The target is the association domain of a calcium/calmodulin-dependent protein kinase II family protein.

Target sequence: MESTKQTVLDLTNQLLQSIQNADWATYSKLCDPSLSCFEPEAQGHLVEGMEFHKFYFDLPRGGGKAPVNTTMASPHVRLIGDGNVAIVSYVRLVQRVTESGGPKTAAFEETRVWEKGSNGEWRHVHFHRSKASLE

Starting minibinder sequence: NDDDDYKKYQIFIYLILENILEPEALIEYFDVDSEENQEKVERLRKFYEKLKKEGPKSKEEIDDAKRLIGELLGDYIPI

All structures and binding outcomes here are predictions from a modeled interface, not measurements.

Carrying L26V/Y76G, the binder is predicted to be weaker than the starting design. Binder L26, in helix 2, originally lies against target Y56, and Y76, in the C-terminal tail, against target V68 and V94. Both substitutions remove hydrophobic surface, but the variant cannot be placed reliably on the target, and neither can be blamed alone.

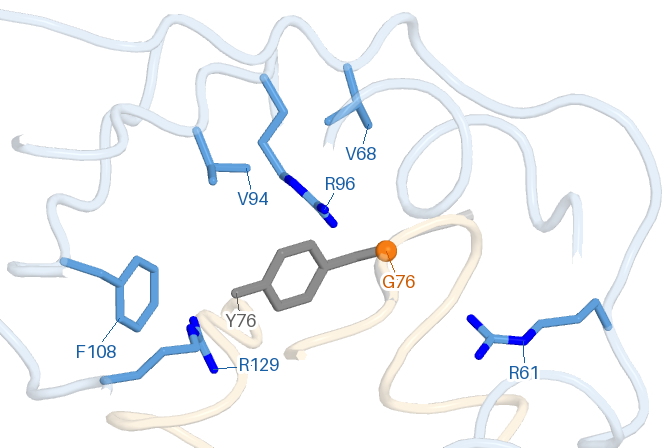
Y76G near target V68, V94 and R96, with the old side chain in gray, the new residue in orange and the target in blue. Throughout, dashed lines are the polar contacts of just the one model drawn; a bond that most other predictions lack is treated as absent in the text.

Following I69K, the binder is expected to bind far more weakly. I69, in helix 4, rests on target F55 and L59. No dependable pose emerges with lysine, plausibly because its charge is costly to bury against these nonpolar side chains.

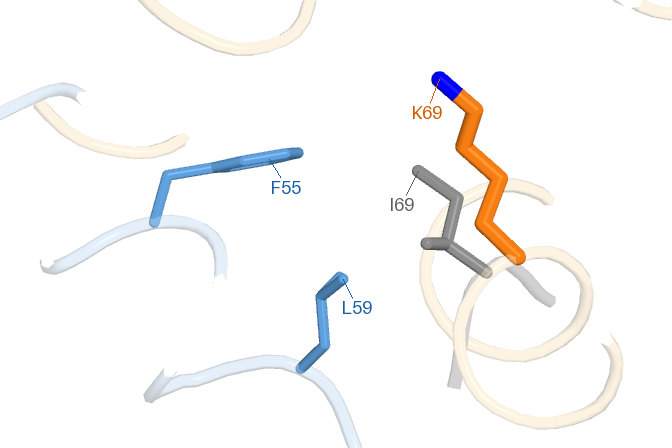
I69K beside target F55 and L59.

Introduced into the starting design, P78L produces no net change in predicted binding. This tail position loses its contact with target Y56 but retains a backbone hydrogen bond to target R129. The pose shifts, and helix 1 trades contacts at target A42, H45 and F52 for others at E51 and F55, which may compensate. Proline stays.

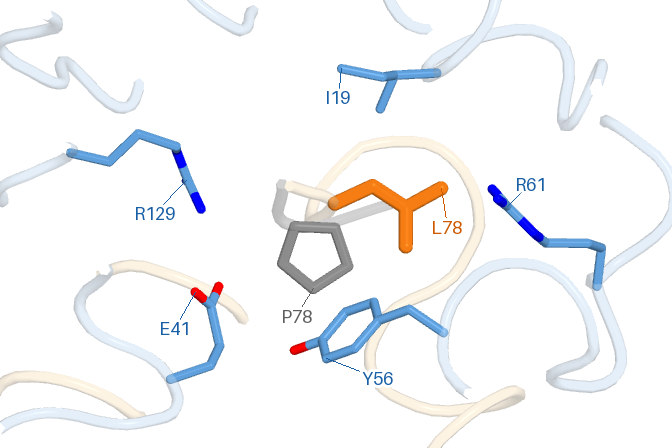
P78L with target E41, Y56 and R129.

The computed verdict on D75R is essentially unchanged binding. D75, in the tail, only grazes target R61, G63, K65 and V68. Arginine lies along target K65 and P67, but binder Y9 and I69 lose contact with target F55, perhaps canceling any benefit. The starting design stands.

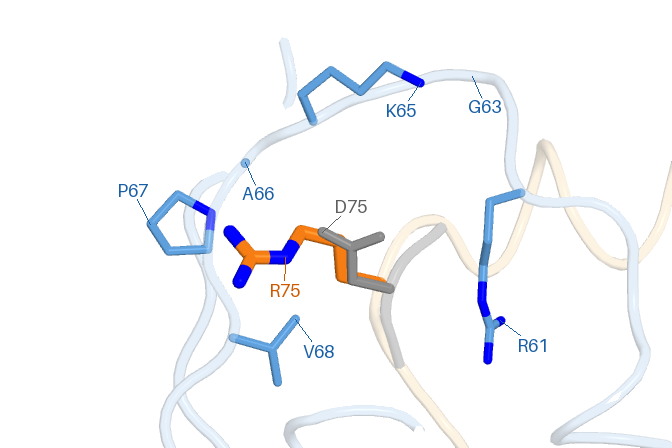
D75R near target R61, K65 and P67.

In the model, K40M/G70N appears to compromise binding severely. K40M removes a helix 3 charge close to target K65, while G70N adds a side chain where helix 4 skims target L59 and P60. Crowding by asparagine could outweigh the relief of repulsion, but without a trustworthy pose this is conjecture. Neither is kept.

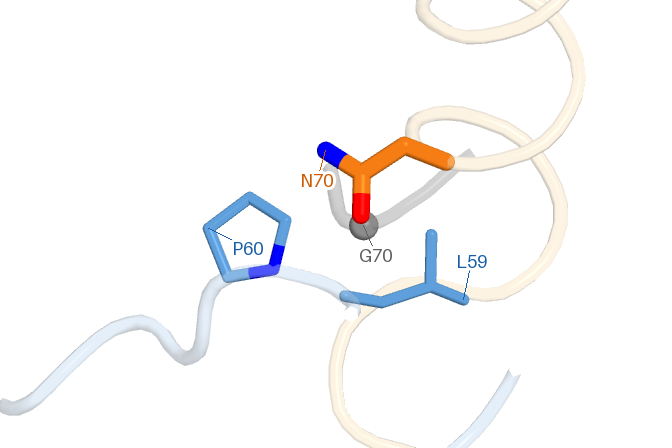
G70N beside target L59 and P60.

With I79Y, the binder is predicted to be weaker than the starting design. The terminal I79 nestles among target I19, Y27, E39, H53, Y56 and F57, its backbone hydrogen-bonded to R92. The variant's placement is uncertain, but tyrosine may be too large or polar for this mostly hydrophobic pocket.

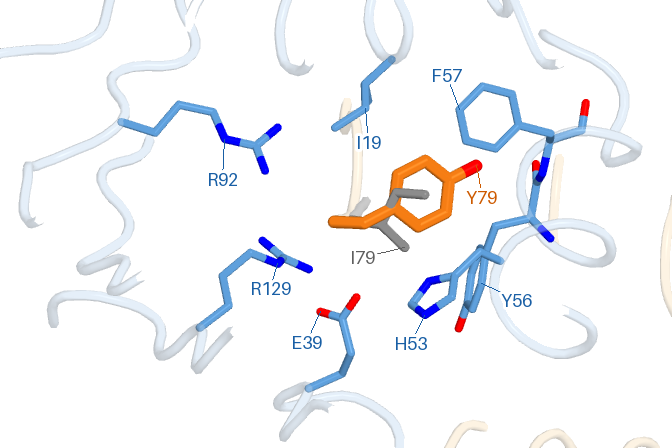
I79Y among target I19, H53, Y56, F57 and R92.

Following D75G, the binder is expected to bind more strongly. Glycine merely brushes target R61, so direct contact does not explain the gain. Its backbone freedom may let the binder settle differently: binder L21 moves from target E41 to F55 and Y56, and binder D31 gains a salt bridge to target K131. This becomes the best design so far.

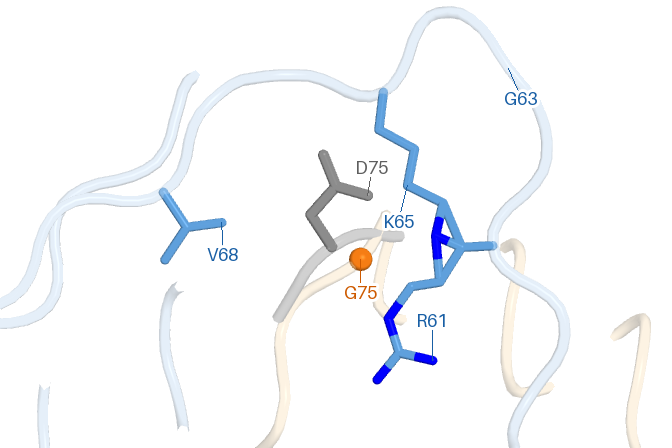
D75G near target R61, G63, K65 and V68.

Introduced into the best design so far, L15M produces a gain in predicted binding. Leucine at this helix 1 position touches target F52, whereas the longer, more flexible methionine reaches both F52 and F55, which probably helps. Binder E18 and L21 also gain hydrogen bonds to target H45 and E41, respectively, and binder E28 replaces D31 as the partner of target K131. M15 is carried forward.

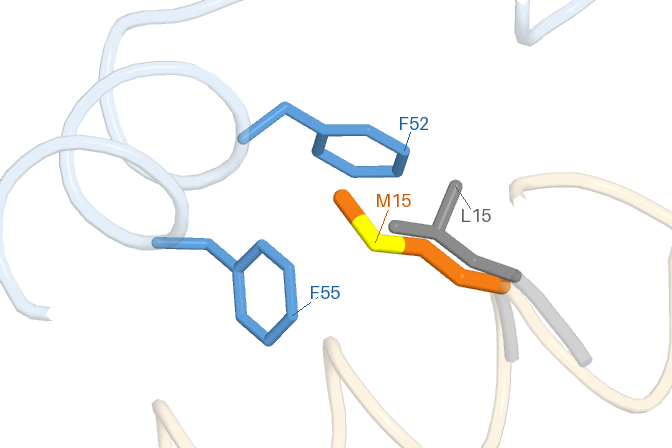
L15M against target F52 and F55.

The modeled verdict on K8I/M15L is reduced binding. In helix 1, K8 sits near the like charge of target K54 but forms a salt bridge with target D58; isoleucine simply rests against target E51. L15 loses methionine's contacts with both target phenylalanines and scarcely reaches target E41. Either loss could matter, and the pair is dropped.

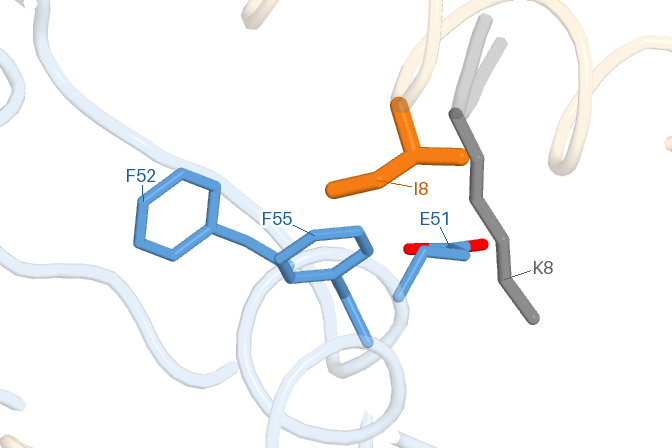
K8I near target E51, F52 and F55, with the old binder laid onto the new pose.

By prediction, F12L appears to be neutral. Either side chain at this helix 1 position leans on target F55, suggesting that this contact needs hydrophobic bulk more than an aromatic ring. F12 is retained.

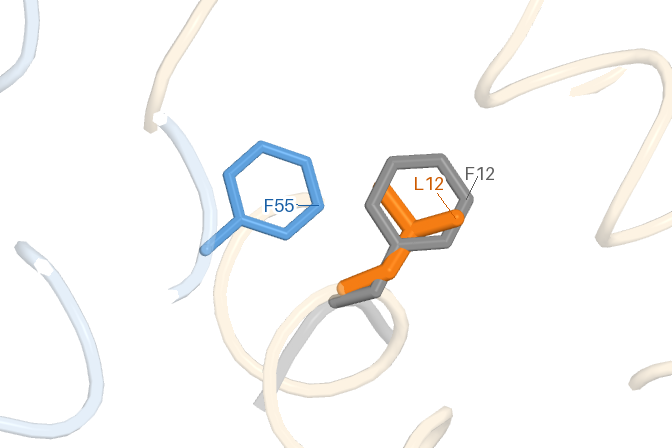
F12L against target F55.

Carrying A25N/K66R, the binder is predicted to be stronger than the best design so far. In helix 2, A25 has no lasting contact, whereas asparagine hydrogen-bonds to target K131. In helix 4, arginine preserves lysine's contacts with target F55 and L59, adds P60, and hydrogen-bonds to the backbone of D58. The pose shifts, moving the salt bridge of binder K8 from target D58 to E51. Both new hydrogen bonds may contribute, and both substitutions are kept.

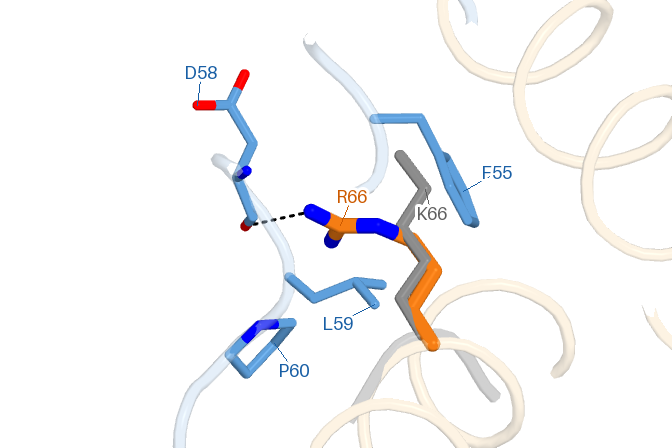
K66R with target F55, D58, L59 and P60.

Following E28M/I77M, the binder is expected to bind about as strongly as before. In helix 2, M28 maintains glutamate's contact with target K131 and adds F108. In the tail, M77 covers the same target residues as isoleucine, namely I19, A22, Y56 and F57, and gains a backbone hydrogen bond to R92. The added contacts bring no evident advantage, and the pair is set aside.

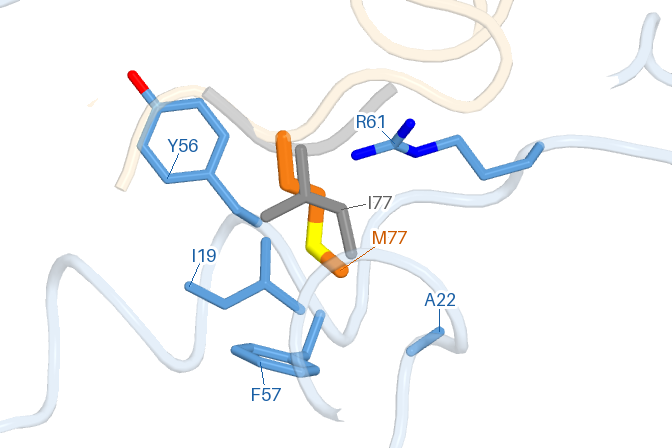
I77M among target I19, A22, Y56 and F57.

Introduced into the best design so far, K8L/I77E produces a large loss in predicted binding. Leucine cannot form the salt bridge to target E51, and glutamate brings a charge to the hydrophobic patch that I77 covers. Burying that charge is a plausible cause, but the variant has no reliable pose and the two effects cannot be separated. Both are discarded.

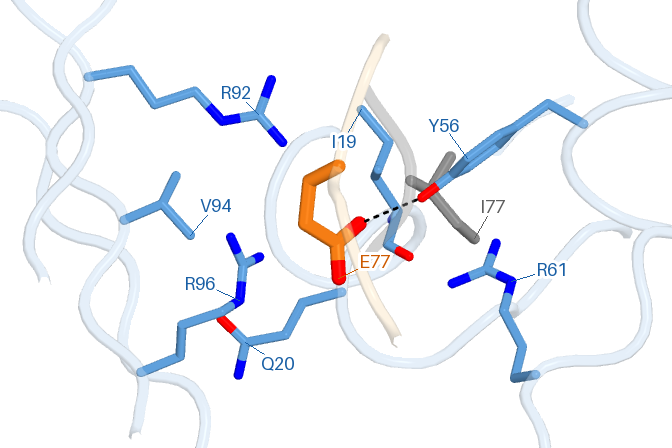
I77E near target I19, Y56, R61 and R92.

The computed verdict on M15L/R66K is reduced binding. Binder M15 now touches target A42, H45 and F52, of which leucine keeps only H45. K66 still meets target F55 and L59 but loses P60 and the hydrogen bond to D58. Both reversions thin the interface, so either may be responsible, and neither is adopted.

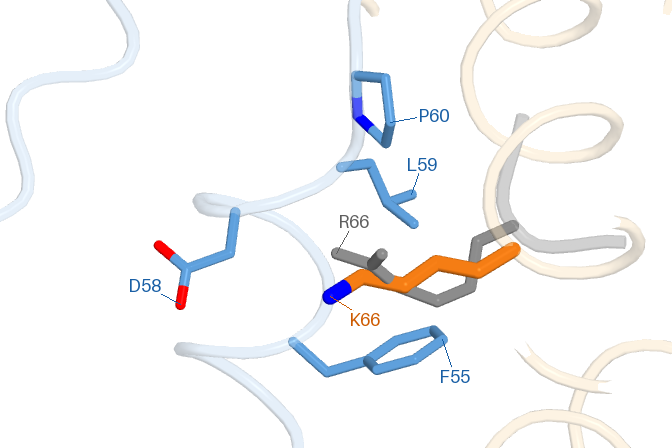
R66K with target F55, D58, L59 and P60.

In the model, F12Y/R66K appears to compromise binding. Tyrosine preserves the contacts of F12 with target E51, F52 and F55 and adds a hydrogen bond to E51, while lysine again gives up target P60 and D58. Two setbacks sharing R66K suggest that arginine matters, though neither isolates it. The best design so far is unchanged.

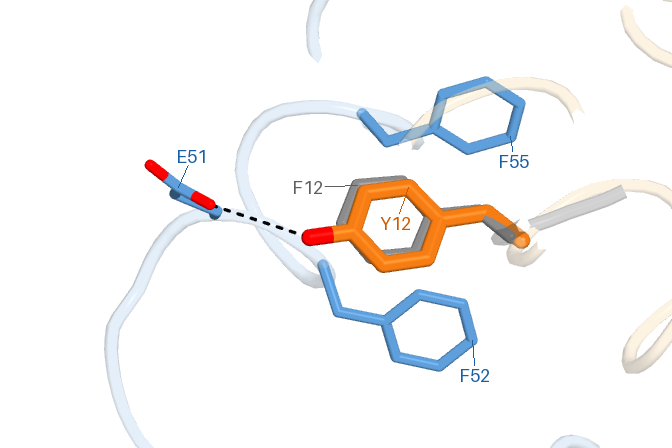
F12Y beside target E51, F52 and F55.

Carrying M15L/N19E, the binder is predicted to be stronger than the best design so far. L15 again touches only target H45. Further along helix 1, N19 contacts target E41 and Q43 and hydrogen-bonds to the E41 backbone; glutamate instead lies against target P40 and E41 and forms a salt bridge with K131. Because methionine outperforms leucine in the earlier single substitution, the new charge pair is the likelier source of the gain, although N19E is not tested alone. Both are kept.

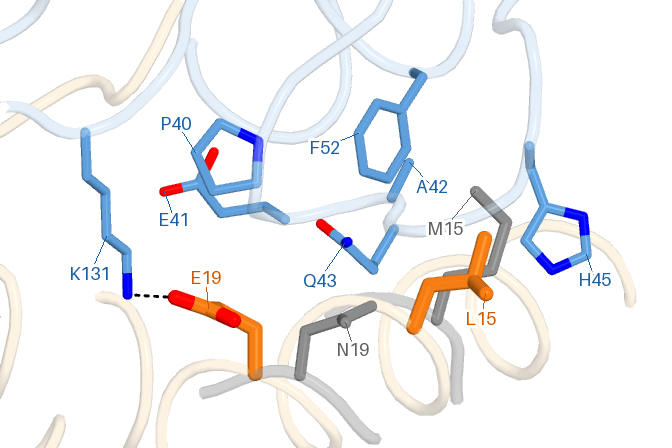
M15L/N19E with target P40, E41, H45, F52 and K131.

The best design overall carries N19E/A25N/K66R/D75G, with position 15 back at leucine. It is predicted to bind far better than the starting design, and its interface is modeled with confidence.

Final sequence: NDDDDYKKYQIFIYLILEEILEPENLIEYFDVDSEENQEKVERLRKFYEKLKKEGPKSKEEIDDARRLIGELLGGYIPI

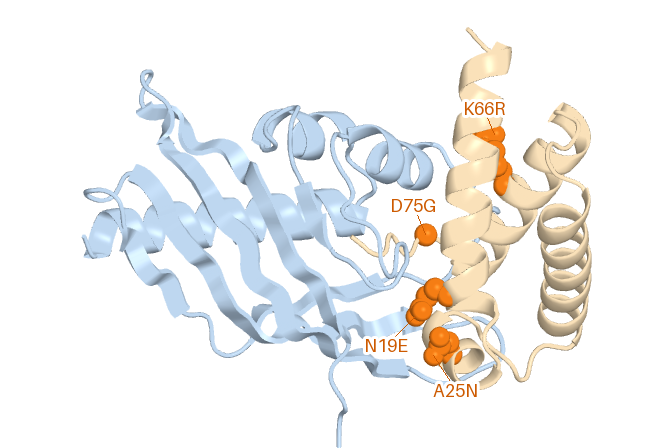
The whole final complex, with the target in pale blue, the binder in pale orange and the side chains that differ from the start as orange spheres.

Against this target, the predictions favor a binder that covers two hydrophobic areas. The tail residues I77 and I79 fill the pocket around target I19, Y56 and F57, with binder Y76 alongside on target V68 and V94 and the tail backbone hydrogen-bonded to target R92, R112 and R129. Binder Y9, F12, I13 and I16 cover the target helix bearing F52 and F55. Similar nonpolar side chains seem tolerated at binder positions 12 and 77, and glycine fares best of the residues tried at 75.

Around this core, the predictions favor polar partners: binder E19, N25 and E28 gathered at target K131, binder K8 paired with target E51, and binder R66 reaching the backbone of target D58. They disfavor lysine at binder position 69 and tyrosine at 79. On the less certain evidence of paired substitutions, they also argue against placing a charge at 77, trimming 26 and 76, enlarging G70, or making position 8 nonpolar.